Client: The target is a bacterial bifunctional deaminase-reductase C-terminal domain-containing protein from Gammaproteobacteria.

Target sequence: MFGLGKQRLSLSTKECELIDNQISEVLHNVMARLISGDFLVAGGTSVLIKKYEIDSRPLIISICDDGVVDIAGQEKNVESISSLLRKNQ

Starting nanobody, numbered sequentially along the chain: EVQLVESGGGLVRAGGSLRLSCAASLRIDSDGSYYMGWFRQDPGKEREFVAAISWRSGSTSYPDSVKGRFTISKDNARNAVYLQMNNLKPEDTAVYYCAVFFLRTRAGRSKPYWGQGTQVTVSS

Co-folded model of the target and the binder:
Amino acid sequence: MFGLGKQRLSLSTKECELIDNQISEVLHNVMARLISGDFLVAGGTSVLIKKYEIDSRPLIISICDDGVVDIAGQEKNVESISSLLRKNQ
Amino acid sequence: EVQLVESGGGLVRAGGSLRLSCAASLRIDSDGSYYMGWFRQDPGKEREFVAAISWRSGSTSYPDSVKGRFTISKDNARNAVYLQMNNLKPEDTAVYYCAVFFLRTRAGRSKPYWGQGTQVTVSS
């Protein structure tokens, strides 16, 4: 099934801690479960990665040290969560 | 530059409790823009995220596998974090590593700093 989607967002803040808190609040409100997290360095850029589960489907959030957010997962969930993040700025 | 020292590991029966400690031996960035946390690893497997705390805000994160059983806390004065582990299960057996993660918007490299690990063994 190819219902996968991806969106890239730039939120109003570029501070990764604040971005992470904002995303965590949104995901908590939609009853997402945090499954795993990791911290990567790719090309000299720090990336915080969190894997959630919504309705038994994975959703992956990546926050780069420049404040860019990538959201990947089931297309419906990506669209819904991205919309909520844009509204809650 | 940051050196991390874990302590508090040991052998405990299933259902028991342990408290892990991790202290930074060097100065950490004064603006507080970092996470401290815990990962664990069995031999031959990938490291698994266990808990993290945002230093500035105090916000905590746990994966579902430990949520409700483990609690991370911090002590600003000692540059230390603690992991209270309750209702331990044999599946929690692993080497537990303390880590510091810097997430900054400024140009430059950052990478996680890791401790040497402390063994936790939960017997049935």

Consultant: None of these binders has been made or tested, so every structure and outcome here is a prediction.

Client: The first round is R109Y, at a binder CDR3 arginine with no lasting target contact. Does binding survive it intact?

Consultant: No, it is predicted to weaken sharply, and the variant has no reliable placement on the target. The contacts don't explain this, though Arg109 may support the loop's shape.

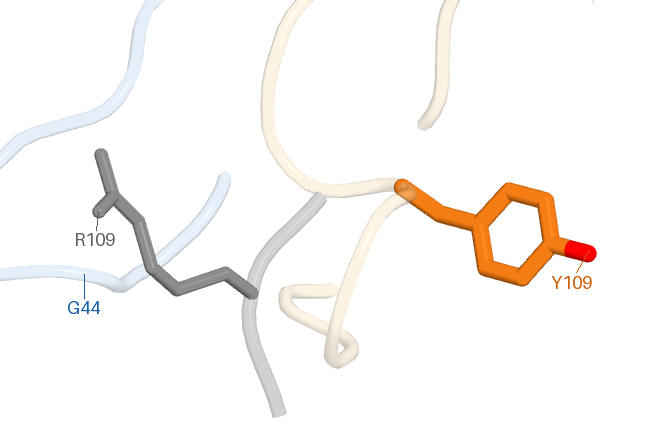
R109Y overlaid on the parent's pose near target Gly44, with the old side chain gray, the new one orange and target residues blue. Only one of the repeated predictions is pictured each time, with dashes for its possible hydrogen bonds; the text goes by what most predictions agree on, which may be fewer bonds.

Client: Binder Arg56, in CDR2, forms salt bridges with target Glu15 and Glu17. If we make R56A, do we lose affinity?

Consultant: Yes, predicted affinity falls steeply, and no convincing complex emerges. Alanine has neither the charge nor the reach to pair with those glutamates, which suggests that the salt bridges are an important anchor.

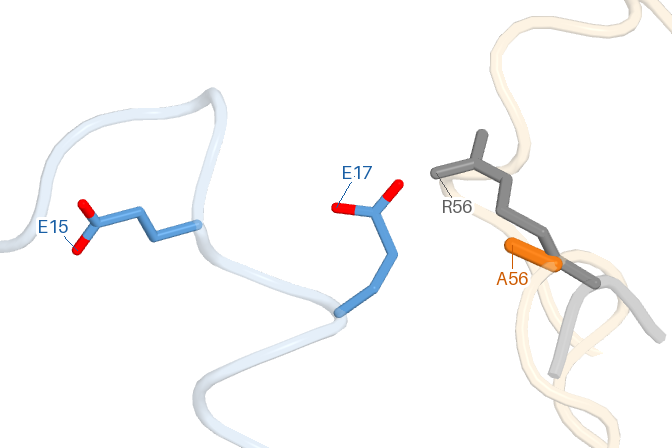
R56A beside target Glu15 and Glu17.

Client: Binder Gly108, in CDR3, makes no consistent target contact. Would G108S be preferred over the parent?

Consultant: No, the parent is predicted to bind far better, and the variant's position is uncertain. No lost contact accounts for that. Glycine allows backbone angles that other residues resist, and the loop may need them.

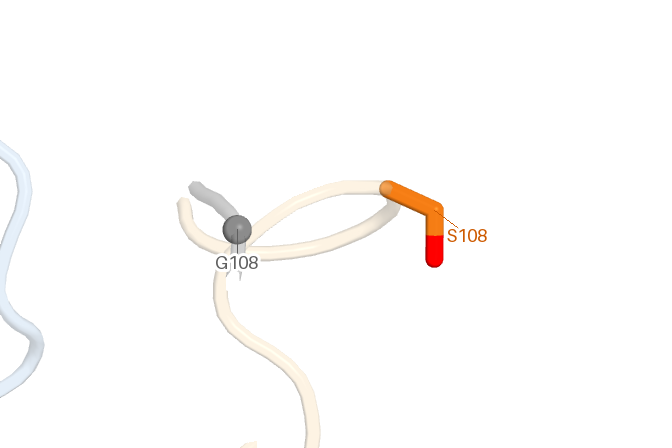
G108S overlaid on the parent's pose, with no target residue close enough to show.

Client: Binder Ser54, in CDR2, rests against target Glu17 and hydrogen-bonds to it. Would ordering S54D give me a better binder?

Consultant: No, the prediction is a much worse binder with no dependable docking. Aspartate would put a negative charge beside that glutamate, so repulsion is a plausible cause.

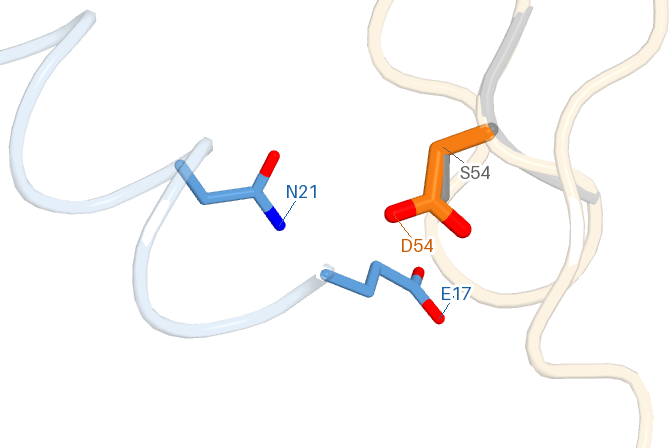
S54D overlaid on the parent's pose near target Glu17 and Asn21.

Client: Binder Phe101, in CDR3, lies against target Phe39. After F101I, does the nanobody bind more or less avidly?

Consultant: Less avidly, the predictions suggest. Ile101 still meets target Phe39, but the binder shifts. Its framework gains contacts with target Asp38, Phe39 and Val41, while the salt bridges from binder Arg56 to target Glu15 and binder Asp64 to target Arg33 disappear. Isoleucine branches close to the backbone and may fit awkwardly here.

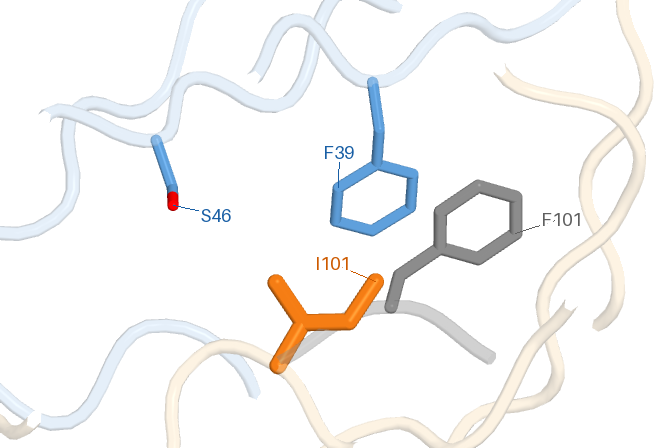
F101I beside target Phe39 and Ser46.

Client: F101Y adds a hydroxyl to that same binder ring next to target Phe39. Does binding come through intact?

Consultant: No, modelled binding weakens greatly, with no clear bound arrangement. The hydroxyl adds length and polarity, which this largely nonpolar spot may not accommodate.

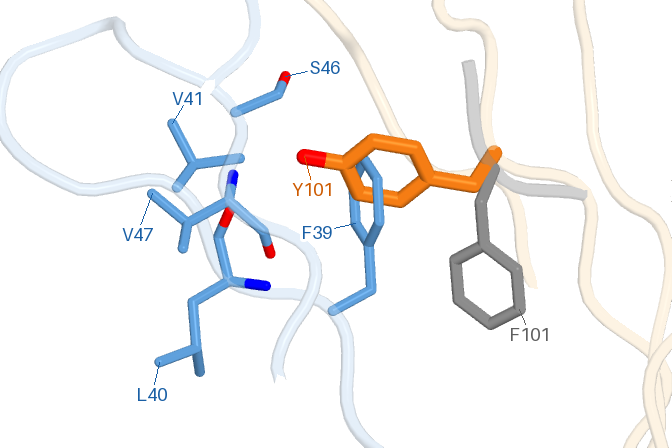
F101Y overlaid on the parent's pose near target Phe39, Val41 and Ser46.

Client: Back at binder Ser54, the hydrogen-bond partner of target Glu17, does S54V cost us affinity?

Consultant: Yes, computed affinity drops heavily, and the variant cannot be placed with confidence. Valine is uncharged, so repulsion cannot explain both mutations here. Each adds bulk and removes the hydroxyl, suggesting that the position needs serine's small size, its hydrogen bonding, or both.

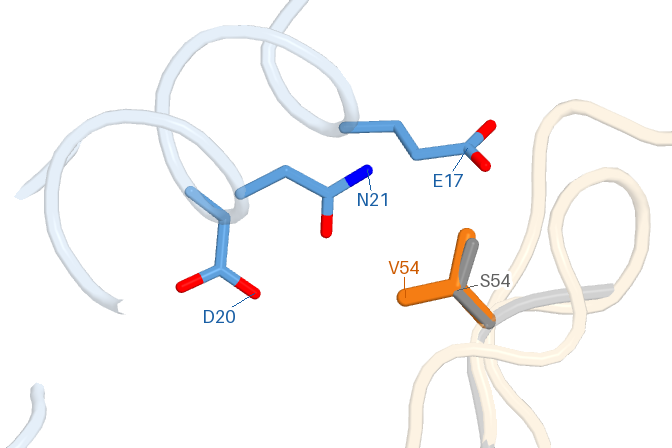
S54V overlaid on the parent's pose near target Glu17, Asp20 and Asn21.

Client: Binder Gly32, in CDR1, only grazes target Glu17. Would G32F be preferred over the parent for engaging the target?

Consultant: No, the parent is expected to bind better. Phe32 finds no stable partner on the target, so the loop probably gives up flexibility for nothing in return.

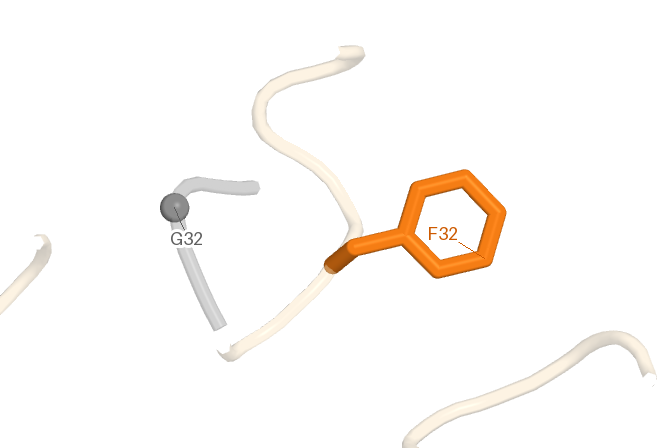
G32F with the parent overlaid on the new pose and no target residue close enough to show.

Client: G32H puts a more polar ring in place of that glycine at the edge of target Glu17. Would ordering it get me a better binder?

Consultant: No, a worse one, by prediction. His32 holds no lasting target contact, and the binder shifts, bringing its Phe101 against target Ser46 and Val47. Both rings do worse despite their different polarity, which points to glycine's size or flexibility.

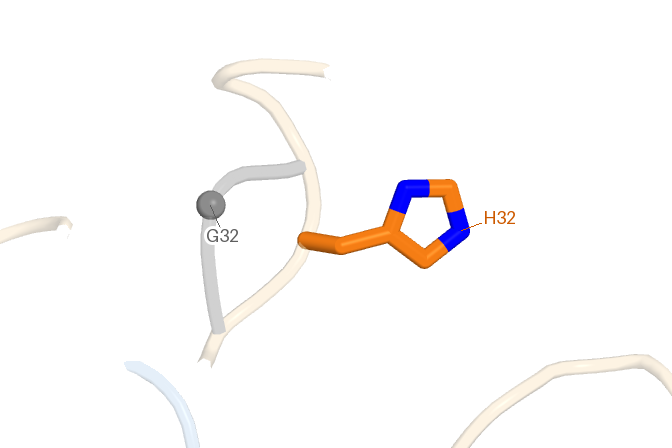
G32H with the parent overlaid on the new pose and no target residue within range.

Client: Binder Tyr35, in CDR1, touches target Asp20 and hydrogen-bonds to it. After Y35F, is binding more or less avid?

Consultant: Far less avid, according to the predictions, and no trustworthy complex forms. Only the hydroxyl is removed, so its bond to the target's carboxylate is probably a key attachment.

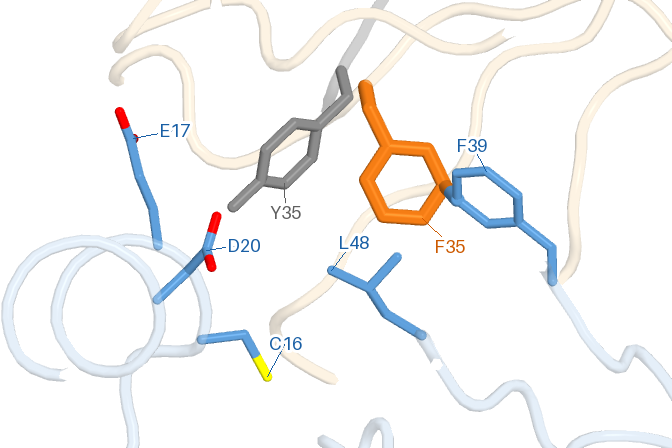
Y35F among target Asp20, Phe39 and Leu48.

Client: The parent is still the starting nanobody, with its Phe101 against target Phe39. Does binding survive F101L intact?

Consultant: Yes, and it is predicted to improve, so F101L becomes the parent. Leu101 keeps target Phe39 and adds Ser46 and Leu48. Binder Ala52 and Ala99 now reach target Phe39 too, and binder Thr105 meets target Gly44. Leucine is smaller than phenylalanine and branches farther out than isoleucine, which may let the surfaces settle closer together.

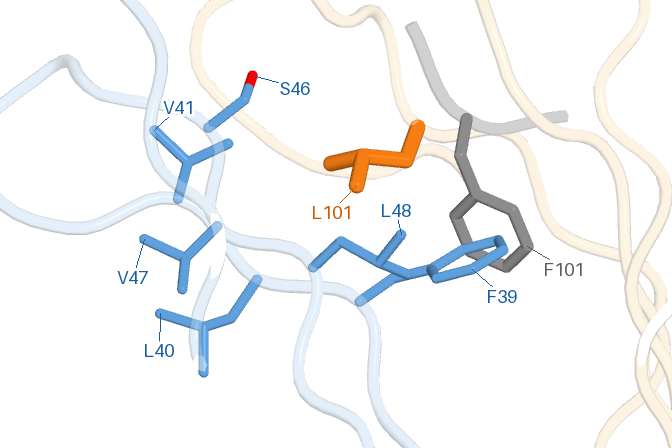
F101L among target Phe39, Ser46 and Leu48.

Client: In this parent, CDR3 Thr105 contacts target Val41, Gly44, Thr45 and Ser46, and hydrogen-bonds to the Gly44 backbone. If we make T105S, do we lose affinity?

Consultant: No, predicted affinity is about the same. Ser105 trades those contacts for a hydrogen bond to target Asp65, which may offset the lost packing. With no clear gain, the parent keeps threonine.

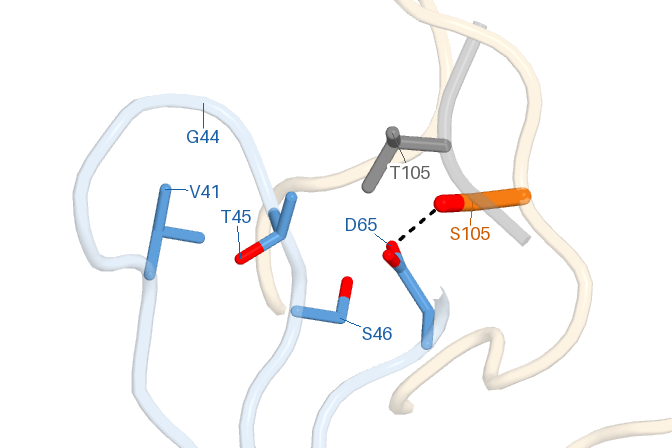
T105S near target Val41, Gly44, Thr45, Ser46 and Asp65.

Client: Binder Phe102, in CDR3, hydrogen-bonds through its backbone to target Ser46. Would F102L be preferred over the parent?

Consultant: No, neither is predicted to bind better, so the parent stays. Leu102 only brushes target Asp65. Binder Ser33 gains contacts with target Thr13 and Glu17, and binder Arg56 with target Lys14, while some packing on target Cys16, Ile35 and Phe39 is lost. The changes seem to cancel.

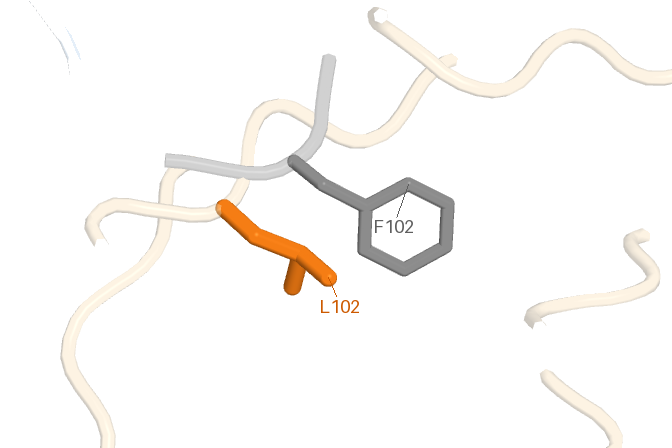
F102L, with no target residue close enough to show.

Client: Would ordering F102T, at that same backbone partner of target Ser46, give me a better binder than I have now?

Consultant: No, a worse binder is expected. Thr102 keeps the backbone bond, but binder Thr105 loses its hold on target Gly44 and Ser46. Since leucine is tolerated, threonine's polarity or early branching may be disturbing the loop.

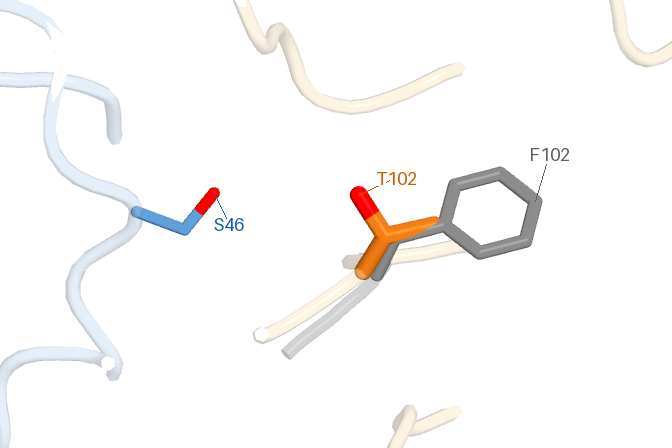
F102T beside target Ser46.

Client: Binder Leu101 sits against target Phe39, Ser46 and Leu48. After L101E, does the nanobody bind more or less avidly?

Consultant: Much less avidly, as modelled, with no well-defined position on the target. Burying a negative charge against phenylalanine and leucine probably strips away its water without offering it a partner.

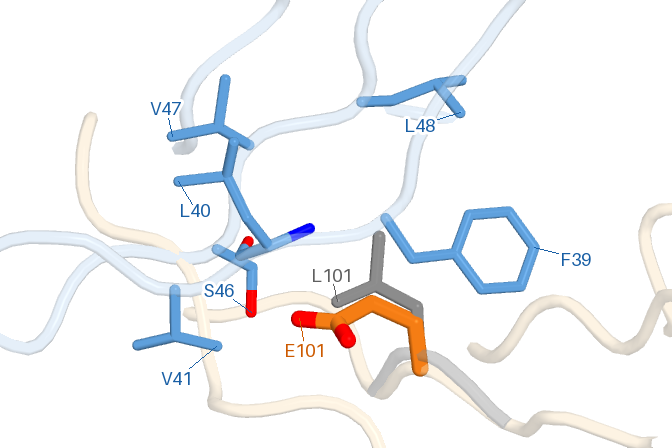
L101E overlaid on the parent's pose near target Phe39, Ser46 and Leu48.

Client: Binder Tyr34, in CDR1, has no persistent contact with the target. Does binding survive Y34N intact?

Consultant: Yes, and predicted binding improves, making Y34N+F101L the parent. Asn34 has no persistent contact either, but CDR3 adjusts. Binder Leu103 gains target Ser46 and Val47 and leaves Glu17, binder Leu101 leaves target Ser46, and binder Thr105 loses its hydrogen bond to target Gly44. The benefit looks indirect, and the contacts alone don't establish its cause.

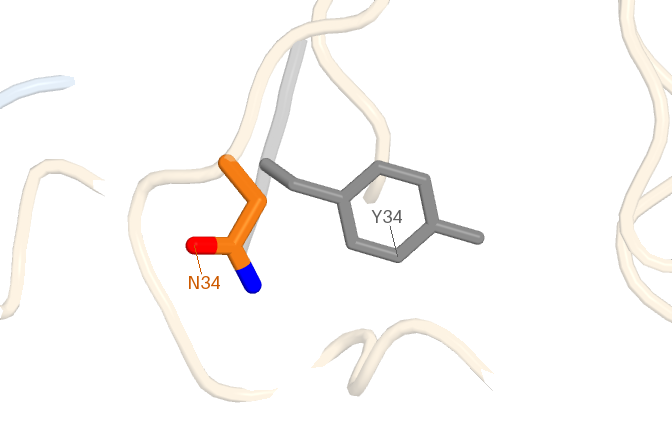
Y34N, with no target residue within range.

Client: Binder Leu103, in CDR3, now nestles against target Cys16, Ser46, Val47 and Leu48. If we make L103F, do we lose affinity?

Consultant: No, computed affinity is roughly kept, and the parent is retained. Phe103 preserves those contacts and reaches target Cys64 and Asp65, while binder Leu101 regains target Ser46 and binder Pro112 meets target Val41. There appears to be room for a ring, but touching more residues need not mean a better fit.

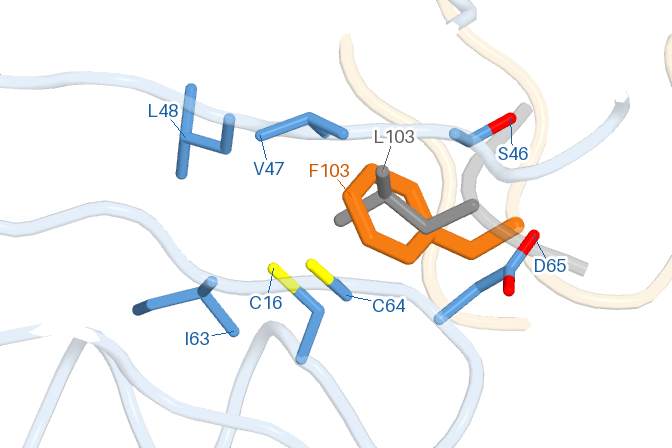
L103F among target Cys16, Ser46, Val47, Leu48, Cys64 and Asp65.

Client: Which design is best overall?

Consultant: Y34N+F101L, which is predicted to bind far better than the starting nanobody and has a confidently modelled interface.

Its sequence is: EVQLVESGGGLVRAGGSLRLSCAASLRIDSDGSNYMGWFRQDPGKEREFVAAISWRSGSTSYPDSVKGRFTISKDNARNAVYLQMNNLKPEDTAVYYCAVLFLRTRAGRSKPYWGQGTQVTVSS

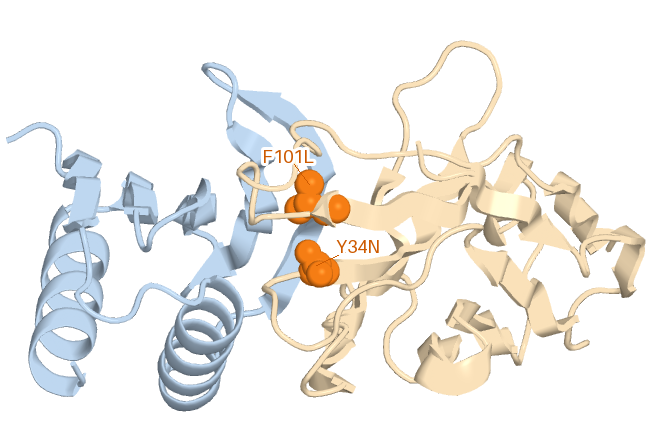
The whole final complex, with the target pale blue, the binder pale orange and the Y34N+F101L side chains as orange spheres.

Client: What does this target want from a binder?

Consultant: The predictions favor precise polar partners for the target's acidic stretch: a positive Arg56 for target Glu15 and Glu17, a small Ser54 beside target Glu17, and the Tyr35 hydroxyl for target Asp20. Binder Asp64 also pairs with target Arg33, and binder Ser61 with target Lys50, though no round changes either.

Around target Phe39 and Leu48, they favor nonpolar side chains of suitable shape. Leucine does best of those tried at binder position 101, with Ala52, Ala99 and Pro112 also lining the patch. Binder positions 102 and 103 accept leucine or phenylalanine, and 105 accepts threonine or serine. Away from direct contact, asparagine is favored over tyrosine at 34.

On the binder, the predictions argue against removing the Arg56 side chain or Tyr35 hydroxyl, enlarging Ser54, placing isoleucine, tyrosine or glutamate at 101, or using threonine at 102. They also favor keeping Gly32, Gly108 and Arg109, which seem to matter despite having little or no contact with the target.